# Editing a minibinder against an archaeal PUA domain-containing protein

Target, a PUA domain-containing protein from Archaea: MKEYEFLLGLRQIQAISDYQFGINVTDILFDDIEHIRLERSPNTNKIRYLYHENNLLLTLRPNNSFFTLSLYSAKKINTKTSAPKLRVIVLNEISEFIRKGRNVFCKHVVGIDDDLRPLDEVIVVNQDDELLAIGKLKIPVPYVKSFSSGIAVNIRKGIYKSKI

Starting minibinder: MIEELRRRKKALEKILEILYDLKDKYIDQYDDDDENIILGIAMKLINIVDEMIQRIEDMIKILEKIKKILQ

Computed backbone of the complex, before any changes:
């Protein structure tokens, strides 16, 4: 019973990731399926957290059934994909502010994955493709490219909050 | 007038630090602003205060430029 439920849970999770991030990112996130552990809410029995080797990989949002990234999963994506995939690319000179978890303003963005949509989970990198933070895209990509003011990315965590 | 804007920016930066401390307290426990009202409020206020600070910085830059032209 638990193995059957685990396999159905994995199928559901990979389908969500395929929709949200695409097949290539899913393959990266789930490249070591044997060491993935699912944690369910005790009240609802819905999948809540995914761990890889005791590191939080993804969180499944209870309200909209989409994932949030962790800094761990962001590093896997950063290492195994090429810019600009899932990336917002900022000026090197603001790297320290973003590592501390400050929001990204449109005027500091120098590159962006054109396939991103508002509220998508993104990784924020500098011009050297160093991972700085994770967050959500606030506005459509064309507006990020054209605006000289306003927030482009709401940062959830900067890399300085990571143990990795 | 420029100095008053700088004082207001400094006060907003102190508020922003409090808001980030509040966010940091809850962000690992709830993972999303939709799960906790305090986290959601803190993140929305952070965005508002960030925009206020940015607008003050832009005003200071404009006023400094005008002051140089008018001297």
């Amino acid at each position: 019973m638990k193995e059957y439920e685990f396999l159905l849970g994995l199928r559901q999770i990979q389908a969500i990731s395929d929709y949200q991030f695409g097949i290539n990112v899913t393959d990266i996130l789930f490249d070591d399926i044997e060491h993935i552990r699912l944690e369910r809410s005790p009240n609802t029995n819905k999948i809540r957290y995914l761990y890889h080797e005791n590191n939080l990989l993804l969180t499944l949002r209870p309200n909209n059934s989409f994932f949030t990234l962790s800094l761990y999963s962001a590093k896997k994506i950063n290492t195994k994909t090429s810019a600009p995939k899932l990336r917002v690319i900022v000026l090197n000179e603001i790297s320290e502010f973003i590592r501390k978890g400050r929001n990204v303003f449109c005027k500091h963005v120098v590159g962006i994955d054109d396939d991103l949509r508002p509220l998508d989970e993104v990784i924020v990198v500098n011009q050297d493709d160093e991972l700085l933070a994770i967050g959500k895209l606030k506005i459509p990509v064309p507006y990020v490219k054209s605006f000289s003011s306003g927030i482009a990315v709401n940062i959830r965590k900067g890399i300085y909050k990571s143990k990795i | 007038m420029i100095e008053e804007l700088r004082r207001r920016k400094k006060a907003l930066e102190k508020i922003l630090e409090i808001l980030y401390d509040l966010k940091d307290k809850y962000i690992d426990q709830y993972d999303d602003d939709d799960e906790n009202i305090i986290l959601g409020i803190a993140m929305k206020l952070i965005n508002i205060v960030d925009e206020m600070i940015q607008r003050i910085e832009d005003m200071i830059k404009i006023l400094e430029k005008i002051k140089k032209i008018l001297q």

All structures and binding changes here are computational predictions, not measurements.

## Mutant 1: Lys23Gln

The starting design is the first parent. Its Lys23, in helix 1, hydrogen-bonds to the backbone of target Ile155 and Arg156 and rests against Arg156. Should Lys23Gln go into the affinity-maturation round?

Result: No; it is predicted to undermine binding severely. The mutant has no reliable bound position. Glutamine can donate hydrogen bonds, but this site probably needs lysine's reach or positive charge.

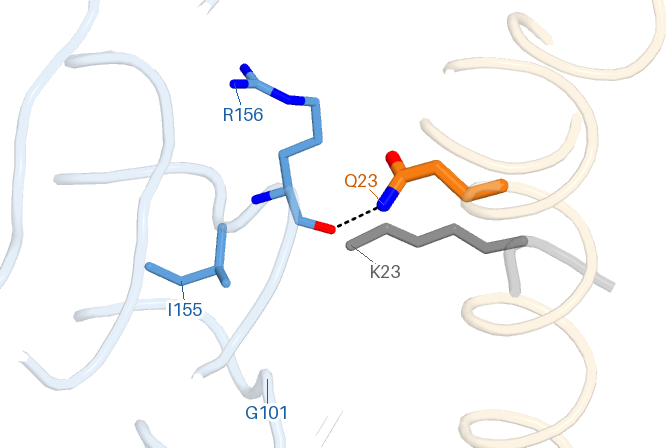
Lys23Gln, with the old side chain in gray, the new one in orange, and target Gly101, Ile155 and Arg156 in blue. Throughout, dashed lines are the polar contacts of just the one model drawn; only those that persist from model to model count as bonds in the text.

## Mutant 2: Asp28Gly and Asp31Glu

Binder Asp28, in helix 1, forms a salt bridge with target Lys157, while Asp31, in the binder's loop, pairs with target Arg48 and touches Thr59. What would you expect Asp28Gly and Asp31Glu together to do to binding?

Result: They are expected to weaken it, so the parent stays. Gly28 has no lasting contact, and Glu31 lies against target Tyr49. Among other shifts, binder Asp32 trades target Arg61 and Lys136 for Arg48. Disrupted charge pairing may be responsible, but neither edit can be blamed alone.

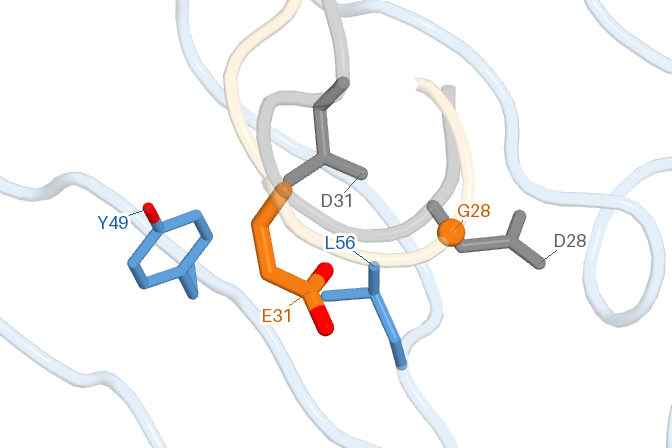
Asp28Gly and Asp31Glu with target Tyr49 and Leu56, the old binder overlaid on the new pose.

## Mutant 3: Lys23Asp

Binder Lys23 offers its amino group to the backbone of target Ile155 and Arg156. What consequence does Lys23Asp have for binding?

Result: Predicted binding becomes weaker, and lysine stays. The binder docks differently, with Asp23 hydrogen-bonding to target Tyr49. A short carboxylate cannot donate hydrogen bonds to backbone carbonyls, which may explain the move.

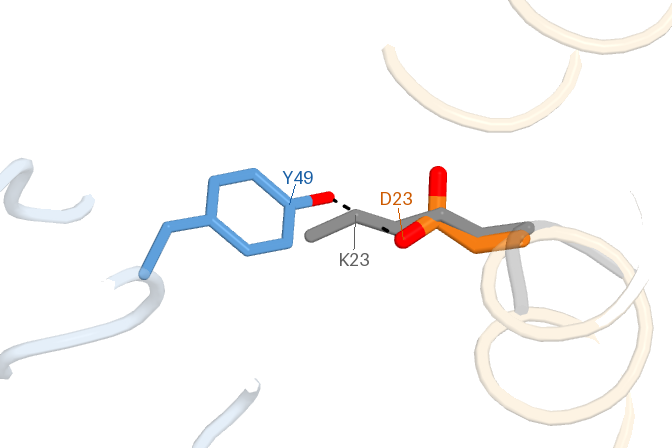
Lys23Asp with target Tyr49, the old binder overlaid on the new pose.

## Mutant 4: Gln54Gly

Binder Gln54, in helix 2, hydrogen-bonds to target Lys107. Is Gln54Gly worth taking into affinity maturation?

Result: Optional; modelled binding seems unaffected, and the parent stays. Gly54 makes no stable contact, and the binder's loop exchanges some partners. Glutamine's hydrogen bond apparently adds little, unless those shifts compensate for it.

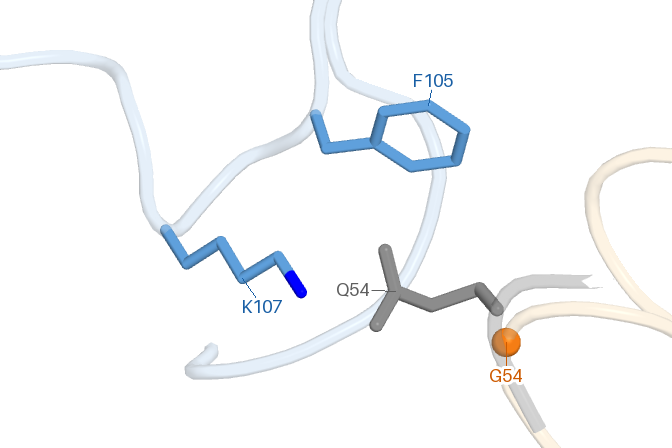
Gln54Gly with target Phe105 and Lys107.

## Mutant 5: Asp24Asn and Gln29Tyr

In binder helix 1, Asp24 leans on target Lys161, while Gln29 has no regular partner. How would you expect Asp24Asn with Gln29Tyr to affect binding, if at all?

Result: Hardly any change is predicted, and neither edit is kept. Neither new residue holds a target contact, although binder Glu51 gains a hydrogen bond to the backbone of target Ile151. The pair seems tolerated, but their separate effects are unknown.

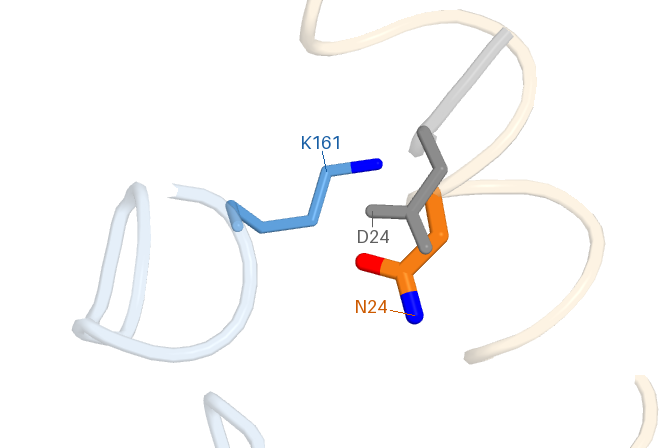
Asp24Asn with target Lys161.

## Mutant 6: Ile27Asp

Binder Ile27, in helix 1, nestles against target Arg156 and Lys157. What does Ile27Asp do to binding?

Result: Computed binding becomes weaker, so isoleucine stays. Asp27 only grazes those residues, and the binder loses links from Lys23 to target Ile155, Asp28 to Lys157 and Asp31 to Thr59. Arginine and lysine have long hydrocarbon stems, so nonpolar packing probably serves better here than an opposite charge.

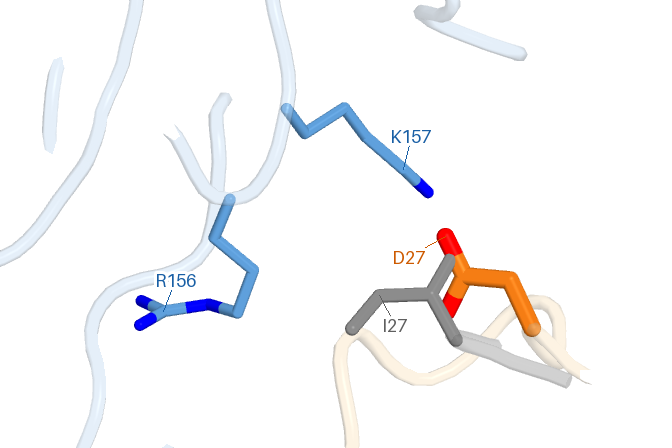
Ile27Asp with target Arg156 and Lys157.

## Mutant 7: Glu17Ile

Binder Glu17, in helix 1, makes a salt bridge with target Arg102. Should Glu17Ile be carried forward?

Result: Optional; predicted binding is about the same, and the parent stays. The bridge disappears, as does that between binder Asp32 and target Lys136. Such pairs may be worth little when water solvates the separated charges well.

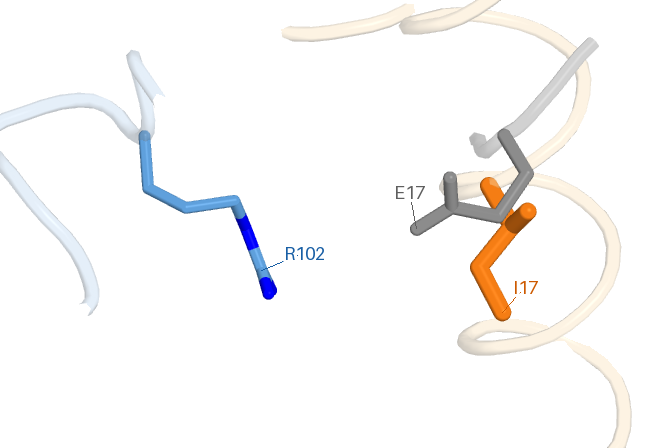
Glu17Ile with target Arg102.

## Mutant 8: Tyr30Gly

Tyr30, in the binder's loop, has no persistent target contact. What would you expect from Tyr30Gly?

Result: Probably no change in modelled binding; the parent stays. Gly30 skims target Tyr49. Binder Asp33 gains a salt bridge to target Arg61, while binder Asp28, Asp31 and Asp32 give up contacts. This region seems to have several comparable arrangements.

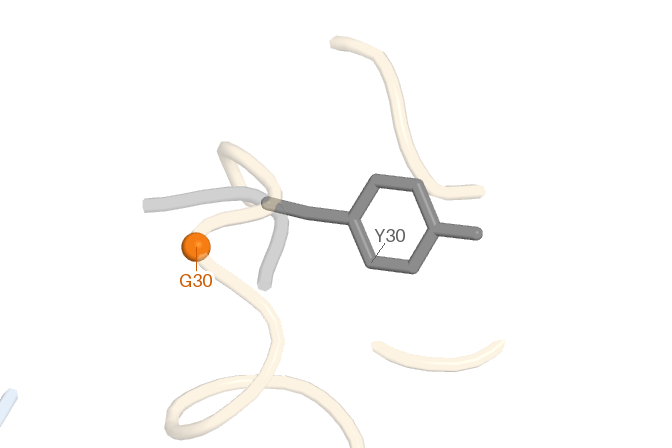
Tyr30Gly, the old binder overlaid on the new pose, with no target residue near enough to draw.

## Mutant 9: Lys23Asn

Binder Lys23 reaches the target backbone at Ile155 and Arg156. What consequence does Lys23Asn have?

Result: Predicted binding becomes far weaker, and the edit is dropped. No dependable docked arrangement emerges. Together with the glutamine and aspartate results, this suggests that polarity cannot substitute for a long, positively charged side chain.

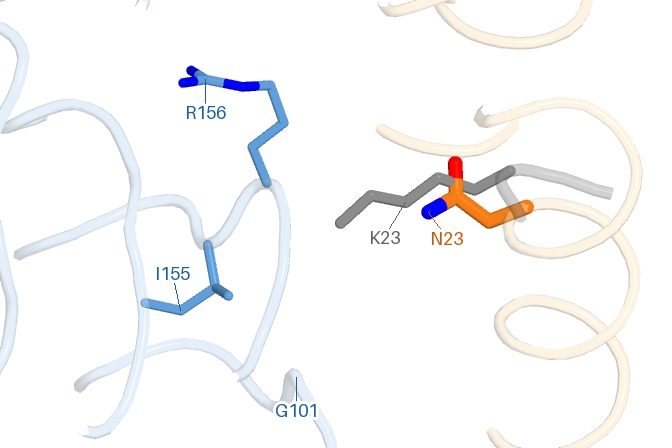
Lys23Asn with target Gly101, Ile155 and Arg156.

## Mutant 10: Gln54Glu

The neutral amide of binder Gln54 hydrogen-bonds to target Lys107. Should Gln54Glu go into the affinity-maturation round?

Result: Yes; it is predicted to boost binding, and this mutant becomes the parent. Glu54 forms a salt bridge with target Lys107, hydrogen-bonds to the Gly150 backbone, and fits against Phe105 and Ser149. Since glycine matched glutamine here, the gain likely comes from placing a negative charge where it can engage both lysine and backbone.

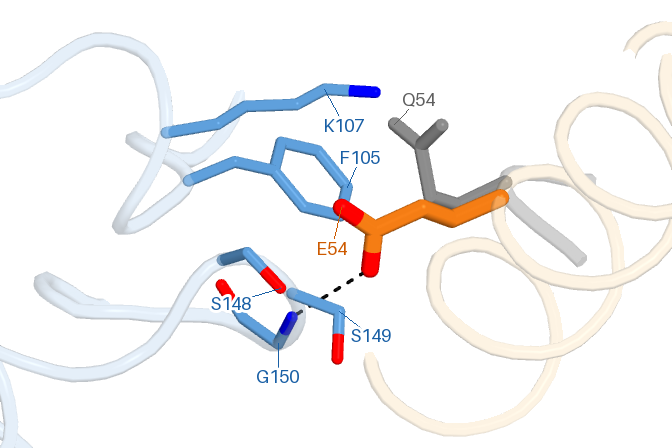
Gln54Glu with target Phe105, Lys107, Ser148, Ser149 and Gly150.

## Mutant 11: Asp32Tyr

Asp32, in the binder's loop, forms salt bridges with target Arg61 and Lys136. What, if anything, would Asp32Tyr do to binding?

Result: Essentially nothing, by prediction, so aspartate stays. Tyr32 settles against target Arg48, and binder Glu17 loses its bridge to target Arg102. Either the new packing compensates, or the lost bridges contributed little.

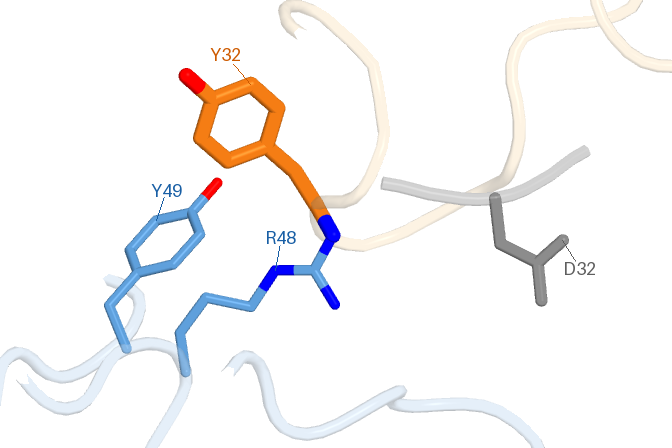
Asp32Tyr with target Arg48 and Tyr49, the old binder overlaid on the new pose.

## Mutant 12: Leu16Asp and Lys23Arg

In binder helix 1, Leu16 only brushes target Arg102, and Lys23 bonds to the backbone of target Ile155 and Arg156. What follows from combining Leu16Asp and Lys23Arg?

Result: Predicted binding becomes stronger, and both edits enter the parent. Asp16 replaces binder Glu17 as the salt-bridge partner of target Arg102. Arg23 hydrogen-bonds to the backbone of target Gly101 and Ile155, and binder Tyr20 gains a hydrogen bond to target Asn103. Arginine preserves reach and charge, and its broad tip may help span separate backbone segments, but either edit or both could supply the gain.

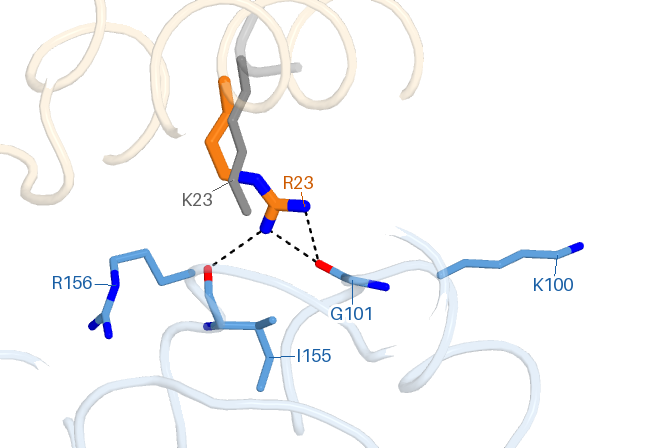
Lys23Arg with target Lys100, Gly101, Ile155 and Arg156.

## Mutant 13: Asp24Gln

Binder Asp24 sits against target Lys161. Does Asp24Gln belong in affinity maturation?

Result: No; it sharply undermines computed binding. Gln24 still touches Lys161, and binder Tyr20 adds contact with target Gly101, so the contacts do not explain the drop. Lost charge alone is a doubtful explanation, because neutral asparagine was tolerated alongside Gln29Tyr in an earlier parent.

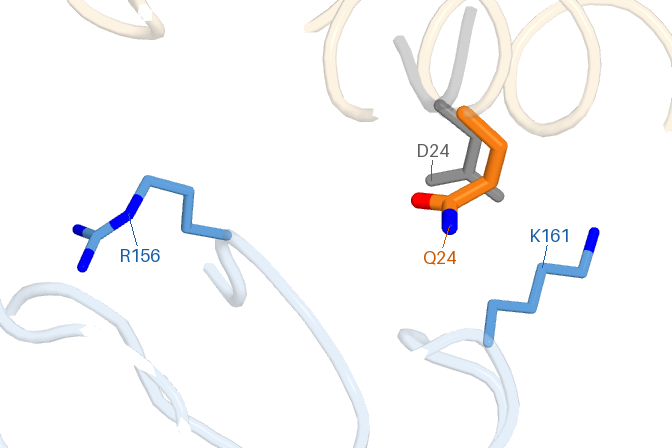
Asp24Gln with target Arg156 and Lys161.

## Mutant 14: Asp58Ser

Binder Asp58, in helix 2, makes only glancing contact with target Lys107 and Ser149. What would you expect Asp58Ser to do?

Result: Probably nothing to predicted affinity; the parent stays. Ser58 has no consistent target partner, and the position seems too peripheral for this edit to matter.

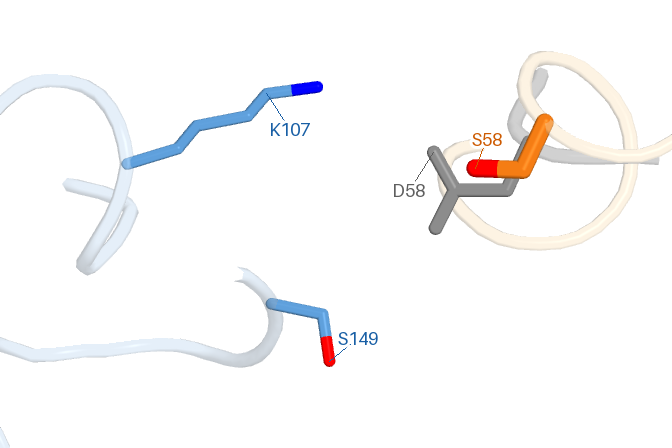
Asp58Ser with target Lys107 and Ser149.

## Mutant 15: Asp32Gln

Binder Asp32 lies against target Arg61 and pairs with both its charge and that of Lys136. What consequence does Asp32Gln have?

Result: None to speak of; modelled binding is about unchanged, and the edit is not kept. Gln32 makes no lasting contact. With no replacement packing this time, those salt bridges look dispensable.

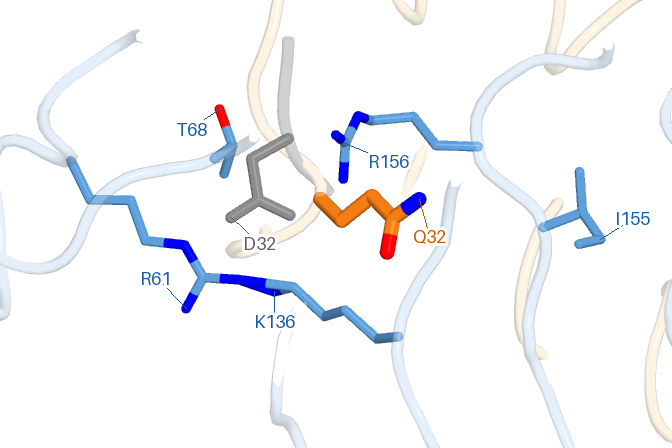
Asp32Gln with target Arg61, Thr68, Lys136, Ile155 and Arg156.

## Mutant 16: Ile37Thr

Ile37, in the binder's loop, has no sustained contact with the target. Should Ile37Thr be carried forward?

Result: Yes; it boosts predicted binding and joins the parent. Thr37 also stays off the target, while binder Asp32 gains a salt bridge to target Arg156. A smaller, more polar residue may let the loop settle differently, but the contacts give no direct explanation.

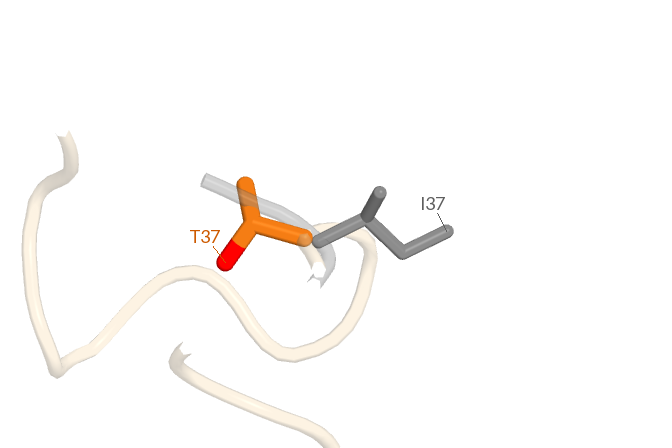
Ile37Thr, with no target residue near enough to draw.

## Mutant 17: Arg23Lys and Glu54Gln

Binder Arg23 bonds to the backbone of target Gly101 and Ile155, while binder Glu54 engages target Phe105, Lys107, Ser149 and Gly150. How would you expect Arg23Lys with Glu54Gln to affect binding?

Result: They are expected to weaken it, so the parent stays. Lys23 holds only Ile155, and Gln54 merely rests against Phe105 and Lys107. Binder Asp58 picks up the bridge to target Lys107, and binder Ile27 parts from target Lys157. The lost backbone bonds plausibly matter, though the cost cannot be divided between the edits.

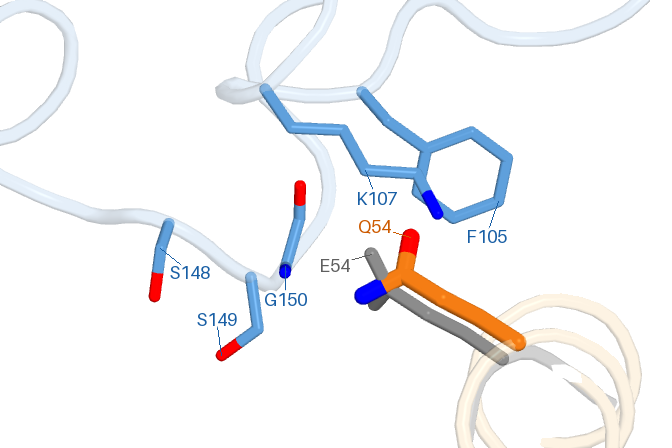
Glu54Gln with target Phe105, Lys107, Ser148, Ser149 and Gly150.

## Mutant 18: Tyr20Thr

Binder Tyr20, in helix 1, lies along target Arg102 and hydrogen-bonds to Asn103, including its backbone. What does Tyr20Thr mean for binding?

Result: Computed binding becomes much weaker, and tyrosine stays. Thr20 scarcely reaches target Lys100 and Gly101. Binder Arg23 and Asp24 gain contacts, but Ile27 loses target Lys157. Threonine is probably too short to place its hydroxyl at Asn103, and it has no ring to set against Arg102.

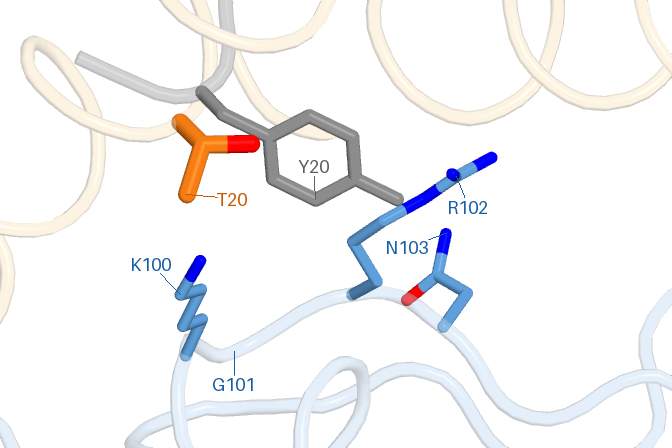
Tyr20Thr with target Lys100, Gly101, Arg102 and Asn103.

## Mutant 19: Ile27Tyr

Binder Ile27 fits against target Arg156 and Lys157. Should Ile27Tyr go into the affinity-maturation round?

Result: No; it is predicted to undermine binding greatly. Tyr27 touches the same residues, but binder Asp28 loses its salt bridge to Lys157. That bridge also vanished in mutant 8 without evident cost, so a poor fit of the bulky ring seems the likelier cause.

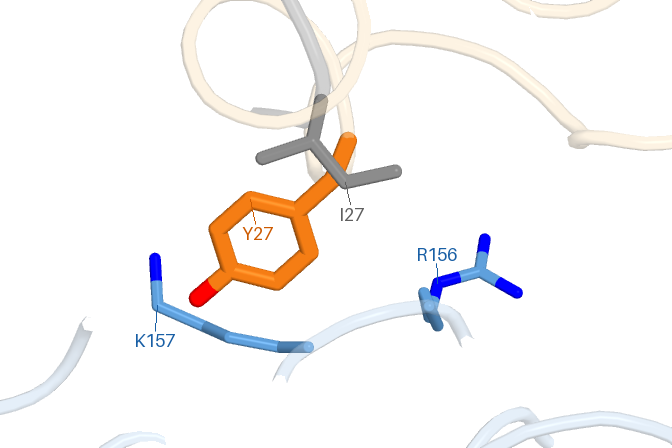
Ile27Tyr with target Arg156 and Lys157.

## The final design and what the target favors

The best design is mutant 16, which carries Leu16Asp, Lys23Arg, Ile37Thr and Gln54Glu. It is predicted to bind far better than the starting design, with a confidently modelled interface.

Final sequence: MIEELRRRKKALEKIDEILYDLRDKYIDQYDDDDENTILGIAMKLINIVDEMIERIEDMIKILEKIKKILQ

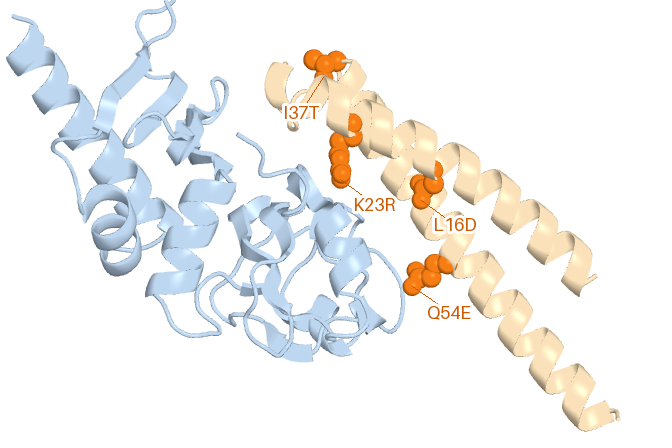
The final complex, with the target in pale blue, the binder in pale orange and the side chains changed from the start as orange spheres.

The predictions favor three anchors on binder helix 1. Position 20 suits tyrosine, whose ring and hydroxyl engage target Arg102 and Asn103. Position 23 suits a long, positive hydrogen-bond donor that reaches the target backbone around Ile155; arginine does best, though it was introduced together with Asp16. Position 27 suits a medium-sized nonpolar residue such as isoleucine against target Arg156 and Lys157.

On helix 2, they favor glutamate at 54, facing target Lys107 and the Gly150 backbone. Binder Asn47 and Asp50 hydrogen-bond to target Asn103 in both the starting and final designs, but their importance is untested. Threonine is favored over isoleucine at loop position 37, apparently indirectly, while binder positions 17, 30, 32 and 58 tolerate the edits tried.

The predictions argue against shorter neutral or acidic residues at binder position 23, threonine at 20, glutamine at 24, and aspartate or tyrosine at 27. Although this target surface is rich in lysine and arginine, several salt bridges appear expendable, and the modelled binding seems to depend more on backbone hydrogen bonds and well-fitted side chains.